# Designing an antibody against a RelE/ParE family toxin

The surface covered by this binder centered on a short helix and the loop after it, where neighboring phenylalanines led into a run of glutamates. Beside them, beta strands offered leucines and arginines, and another loop added a threonine and a lysine. This patch, part greasy and part charged, belonged to a type II toxin-antitoxin system RelE/ParE family toxin from Acidobacteriota.

Target sequence: MRDHRVEPTDKALVDAGEAYFWINEQSEGIALRWYEGLLKAFRSLEKNPLRCPLAPESAFFEEEIRQLIYGKYRILFTVEGETVFVLRVRHGAQDYLKLEENDTTEE

Starting antibody Fv: VH: EVQLVESGGGLVQPGGSLRLSCAASGFTVSNYVLHWVRQAPGKGLEWVAYITPSKGATSYADSVKGRFTISADTSKNTAYLQMNSLRAEDTAVYYCARSPLLTARELLNDFDNAFDYWGQGTLVTVSS VL: DIQMTQSPSSLSASVGDRVTITCRASQSIDYDLAWYQQKPGKAPKLLIYSANRLQSGVPSRFSGSRSGTDFTLTISSLQPEDFATYYCQQLFDLPFTFGQGTKVEIK

All structures and binding effects described here were computed, and none was measured in a laboratory. Binder residues carry the label VH or VL, and numbering runs sequentially along each chain.

At the start, VH V33, VH Y50, VH L101 and VL F96 surrounded target F60. CDR-H2 hydrogen bonded to the nearby target backbone, while the long CDR-H3 reached across to target L87 and K11. A script chose the substitutions, making each variant from the best design so far, called the baseline.

## VH S99M + VH L108A

This pair of CDR-H3 substitutions was predicted to boost binding. VH S99 had made no lasting contact, whereas the longer, nonpolar methionine reached target F60. The alanine at VH 108 kept the leucine's contact with target T9 but gave up L87. Fuller burial of F60 may have outweighed that loss, although neither substitution was tested alone. Both entered the baseline.

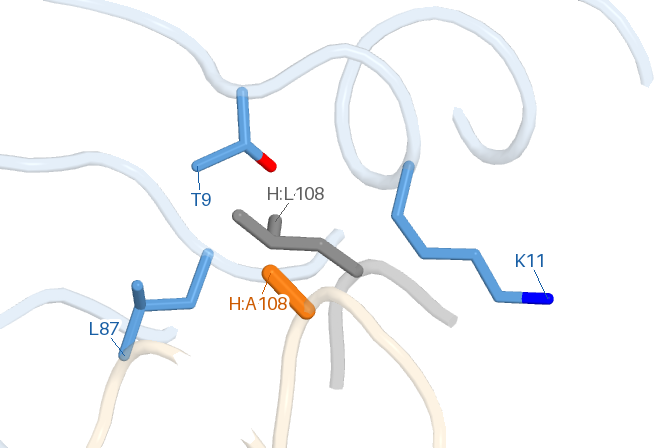
VH L108A beside target T9, K11 and L87, with the old side chain gray, the new one orange and target residues blue. Dashes in these pictures mark polar contacts in a single prediction; only those that persist from model to model count as bonds in the text.

## VH Y50R + VH L107P

Putting arginine in CDR-H2 and proline in CDR-H3 gave a poorer predicted binder. VH R50 still touched target F60 but lost the tyrosine's contact with A59. The proline retained none of the leucine's packing against target F61, L87 and R88. The binder shifted, and new polar contacts with target E63 and E80 apparently could not replace the hydrophobic packing. The baseline stood.

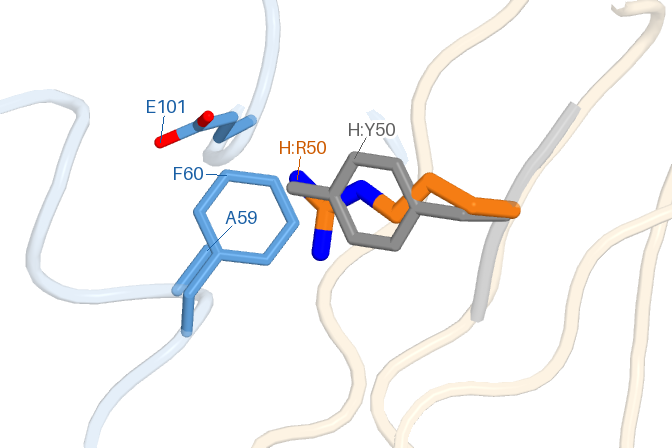
VH Y50R near target A59, F60 and E101, with the old binder overlaid on the new pose.

## VH L102A

Trimming this CDR-H3 leucine left predicted binding about the same. Alanine preserved the backbone-to-backbone hydrogen bonds with target F60 and E62 and still touched F61, suggesting that the main chain did much of the work here. The substitution was not carried forward.

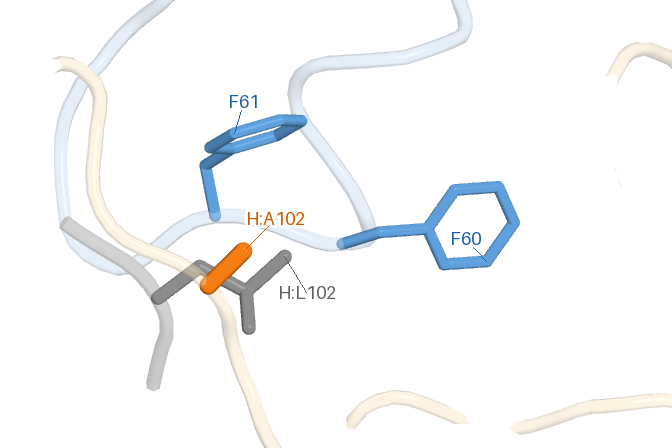
VH L102A with target F60 and F61.

## VH L102I + VL Q27W

Isoleucine at the same position, paired with tryptophan in CDR-L1, brought neither a predicted gain nor a loss. VH I102 made the same contacts as leucine, and VL W27 reached target A93, where glutamine had no stable partner. As the pose moved, the VL F92 backbone gained a hydrogen bond to target R90, while VH A108 left T9. These changes may have offset one another, and neither substitution was kept.

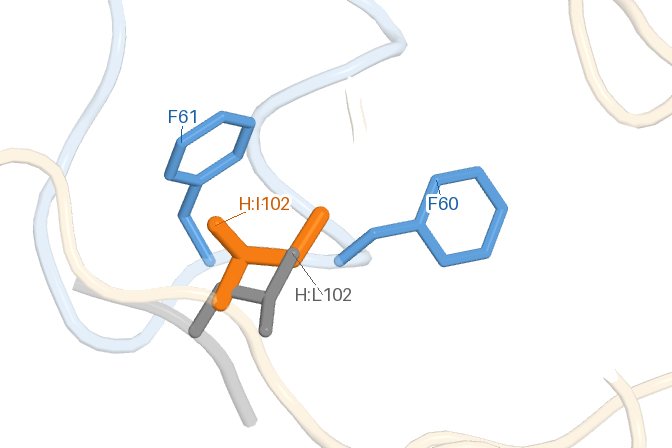
VH L102I alongside target F60 and F61.

## VL D30E + VL D32A

With both CDR-L1 aspartates replaced, the variant was predicted to bind more tightly. VL D30 had formed salt bridges with target K11 and R88. The longer glutamate kept only R88 and sat near the like-charged target D15, while alanine removed the bridge from VL D32 to target R90.

These contacts did not explain the gain. One possibility was that the original bridges barely repaid the cost of taking charged groups out of water. Both substitutions joined the baseline.

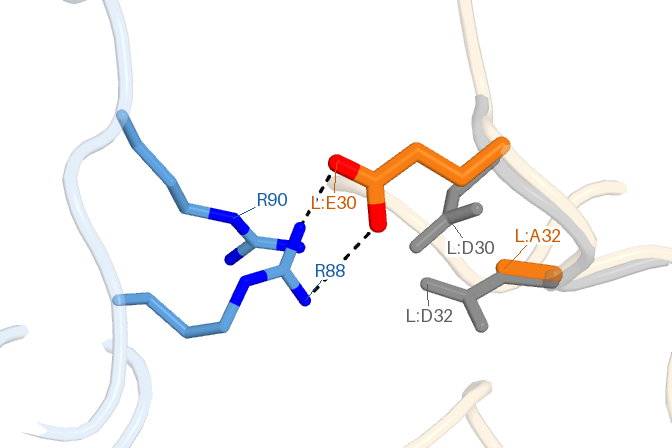
VL D30E + VL D32A near target R88 and R90, with the old binder superimposed on the new pose.

## VH Y50L + VH A108Y

A smaller side chain in CDR-H2 and a larger one in CDR-H3 were together predicted to destabilize the complex. VH L50 only grazed target A59 and F60, against which the tyrosine had rested. VH Y108 reached beyond target T9 to K11 and L87, but the pose shifted and VH D110 lost its salt bridge with K11. Either looser packing around F60 or crowding near K11 could have been responsible. The pair was dropped.

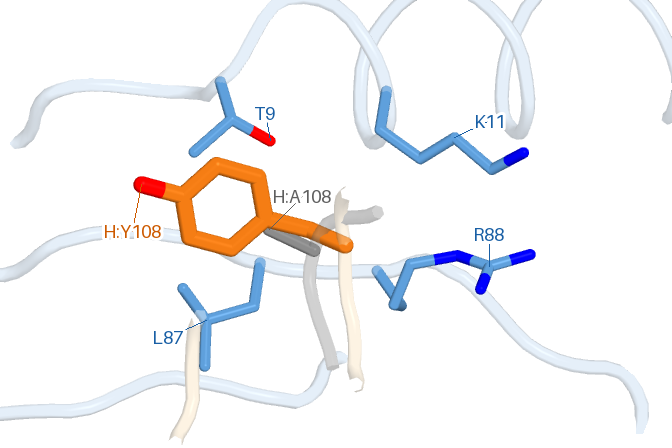
VH A108Y with target T9, K11, L87 and R88.

## VH L102I

Tried alone on the updated baseline, this substitution produced a predicted loss. The backbone bonds to target F60 and E62 and the packing with F61 all persisted, so the contacts offered no explanation. Isoleucine branches next to the backbone and may have fitted less comfortably than leucine or alanine. Its earlier neutral result had come with VL Q27W and the original CDR-L1 aspartates, so context probably mattered. Leucine stayed.

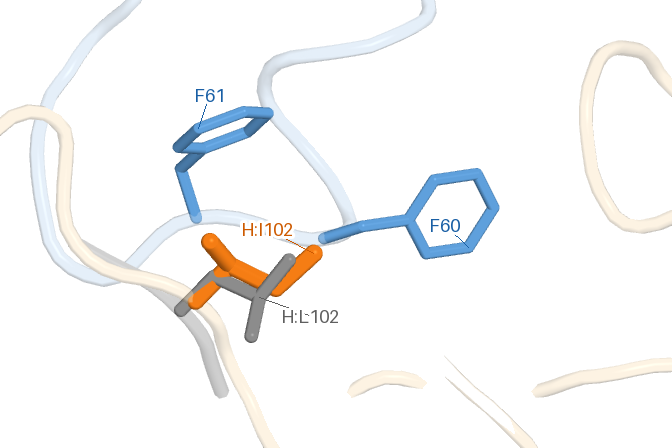
VH L102I next to target F60 and F61.

## VL L94F

An aromatic ring at this CDR-L3 position made little difference to predicted binding. Like leucine, it lay against target F60. Elsewhere, the VL F92 backbone gained a hydrogen bond to target R90, but VL D93 approached target E57, a possible repulsion that may have canceled any benefit. The baseline was unchanged.

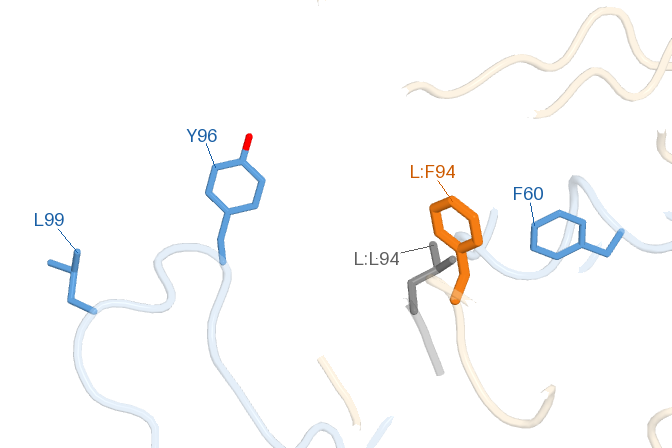
VL L94F with target F60, Y96 and L99.

## VH N109Q

Lengthening this CDR-H3 amide by one carbon yielded a better predicted binder. Neither asparagine nor glutamine touched the target consistently, so direct contacts could not account for the result. An effect on the shape of the loop was plausible but unproven. The variant became the baseline.

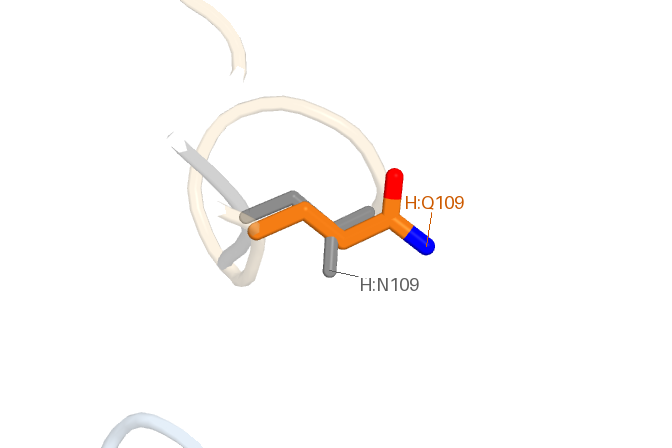
VH N109Q, with no target residue near enough to be drawn.

## VL N52S

Predicted binding held steady when this CDR-L2 asparagine became serine. Neither small polar residue engaged the target, which was consistent with the lack of effect. The substitution was set aside.

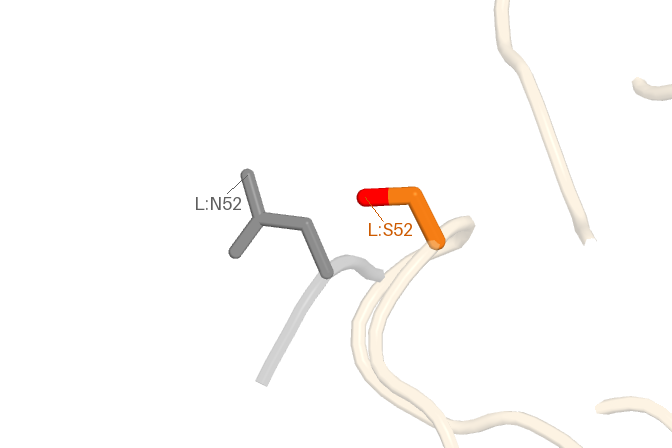
VL N52S, with no target residue within drawing distance.

## VH L107F + VH A108E

These adjacent CDR-H3 substitutions were predicted to diminish binding. In the baseline, VH L107 nestled among target F61, I65, L87 and R88, and its backbone hydrogen bonded to R88. Phenylalanine reached target E57 and L76 but lost I65 and that bond.

VH A108 had by now regained target L87, whereas glutamate touched only T9. Salt bridges also disappeared between VH D110 and target K11, and between VL E30 and target R90, another contact the baseline had acquired. The added bulk or charge may have disturbed these pairings. Neither substitution was retained.

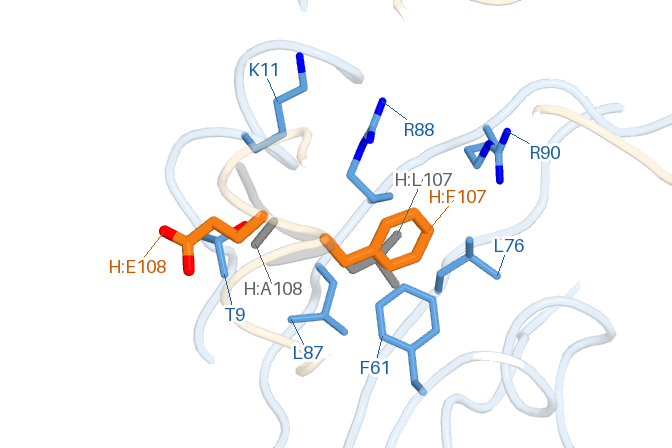
VH L107F + VH A108E among target T9, K11, F61, L76, L87, R88 and R90.

## VH M99Y + VH A104M

With both CDR-H3 side chains enlarged, the variant was predicted to bind more weakly. VH Y99 contacted target F60, as methionine had. VH M104 kept alanine's contacts with target E63 and L87 and added T78, E80 and F85, while VH A108 lost L87. Touching more surface did not guarantee a better fit: the methionine may have displaced the loop, or the rigid tyrosine may have suited F60 less well. The baseline remained in place.

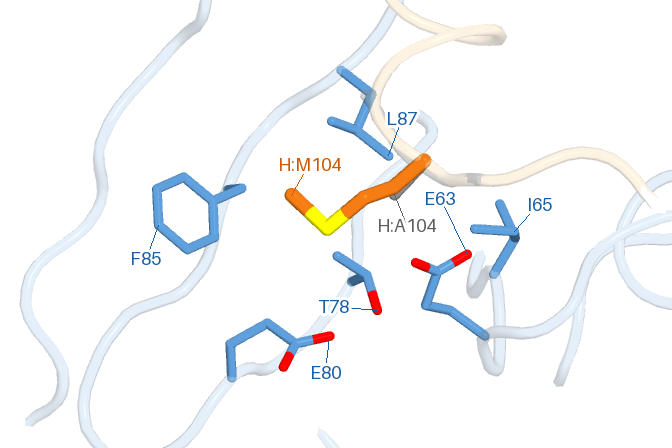
VH A104M with target E63, I65, T78, E80, F85 and L87.

## VL L94V

Shortening this CDR-L3 leucine gave a comparable predicted binder. Valine only brushed target F60, and VH A108 slipped away from L87. Since phenylalanine had also been neutral, VL 94 appeared to be a tolerant edge of the pocket around F60. Leucine was kept.

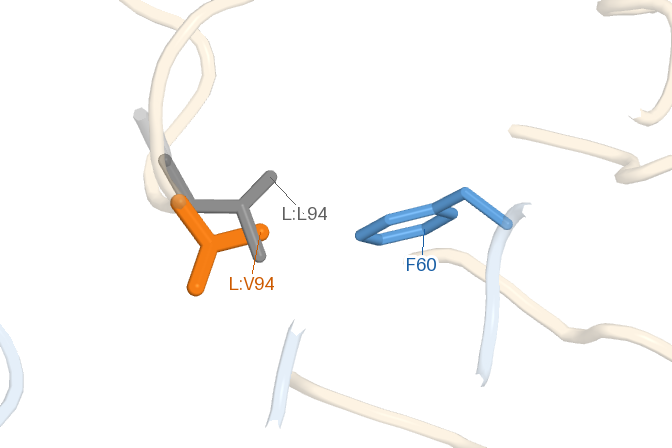
VL L94V beside target F60.

## VH K55R + VH L102Y

Arginine in CDR-H2 combined with tyrosine in CDR-H3 caused a large predicted loss. VH R55 kept lysine's hydrogen bonds to the backbone of target S58, F61 and E63, added a bond to S58 and stopped packing against A59. VH Y102 reproduced leucine's contacts. Such modest changes did not explain so large a drop. Bulkier side chains may have strained the close fit along the target backbone, but the blame could not be assigned to either alone. The pair was discarded.

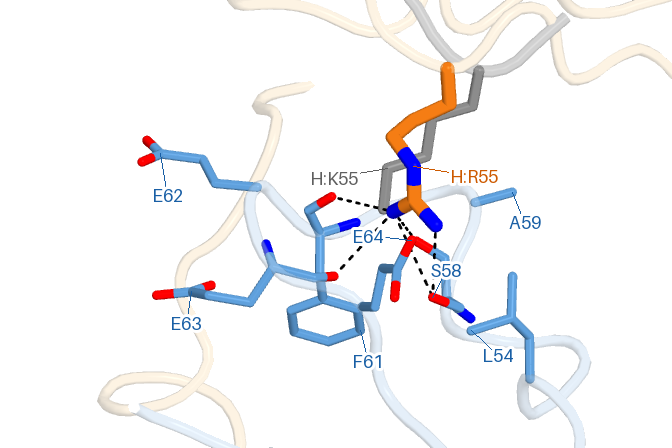
VH K55R near target S58, A59, F61 and E63.

## The final design

The best design carried VH S99M + VH L108A + VH N109Q + VL D30E + VL D32A. It was a far better predicted binder than the starting antibody, and its interface was modelled with confidence.

Final sequence: VH: EVQLVESGGGLVQPGGSLRLSCAASGFTVSNYVLHWVRQAPGKGLEWVAYITPSKGATSYADSVKGRFTISADTSKNTAYLQMNSLRAEDTAVYYCARMPLLTARELAQDFDNAFDYWGQGTLVTVSS VL: DIQMTQSPSSLSASVGDRVTITCRASQSIEYALAWYQQKPGKAPKLLIYSANRLQSGVPSRFSGSRSGTDFTLTISSLQPEDFATYYCQQLFDLPFTFGQGTKVEIK

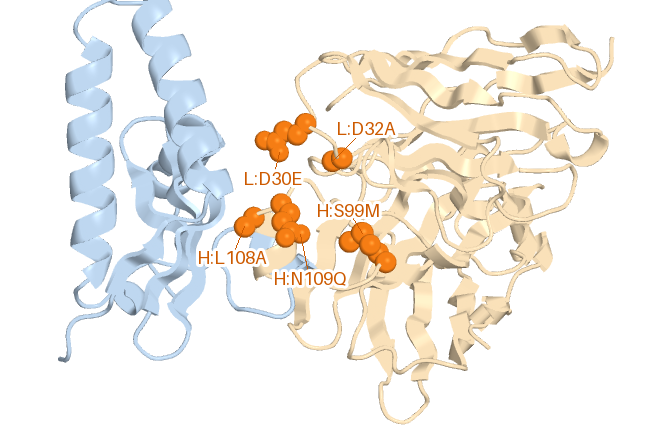
The final complex, with the target pale blue, the binder pale orange and side chains that differ from the start as orange spheres.

## What this target wanted from a binder

The predictions favored a hydrophobic pocket around target F60, formed by VH V33, Y50, M99 and L101 with VL L94 and F96. The best design had an aromatic ring at VH 50 and a flexible nonpolar chain at VH 99, while VL 94 accepted several hydrophobic sizes. VH T52, VH K55 and the VH L102 main chain gripped the adjoining target backbone, with leucine or alanine both serving at VH 102.

Toward the strands, the favored arrangement placed leucine at VH 107 between target F61 and L87, with small residues at VH 104 and 108. Acidic VH D110 and VL E30 met the target's basic K11, R88 and R90, and glutamine was preferred at VH 109 despite making no steady contact.

The predictions argued against isoleucine alone at VH 102. They also disfavored pairs that replaced VH Y50 or L107, enlarged VH 99 and 104, added bulk at VH 108, or combined VH R55 with VH Y102, although those pairs left each substitution's share uncertain.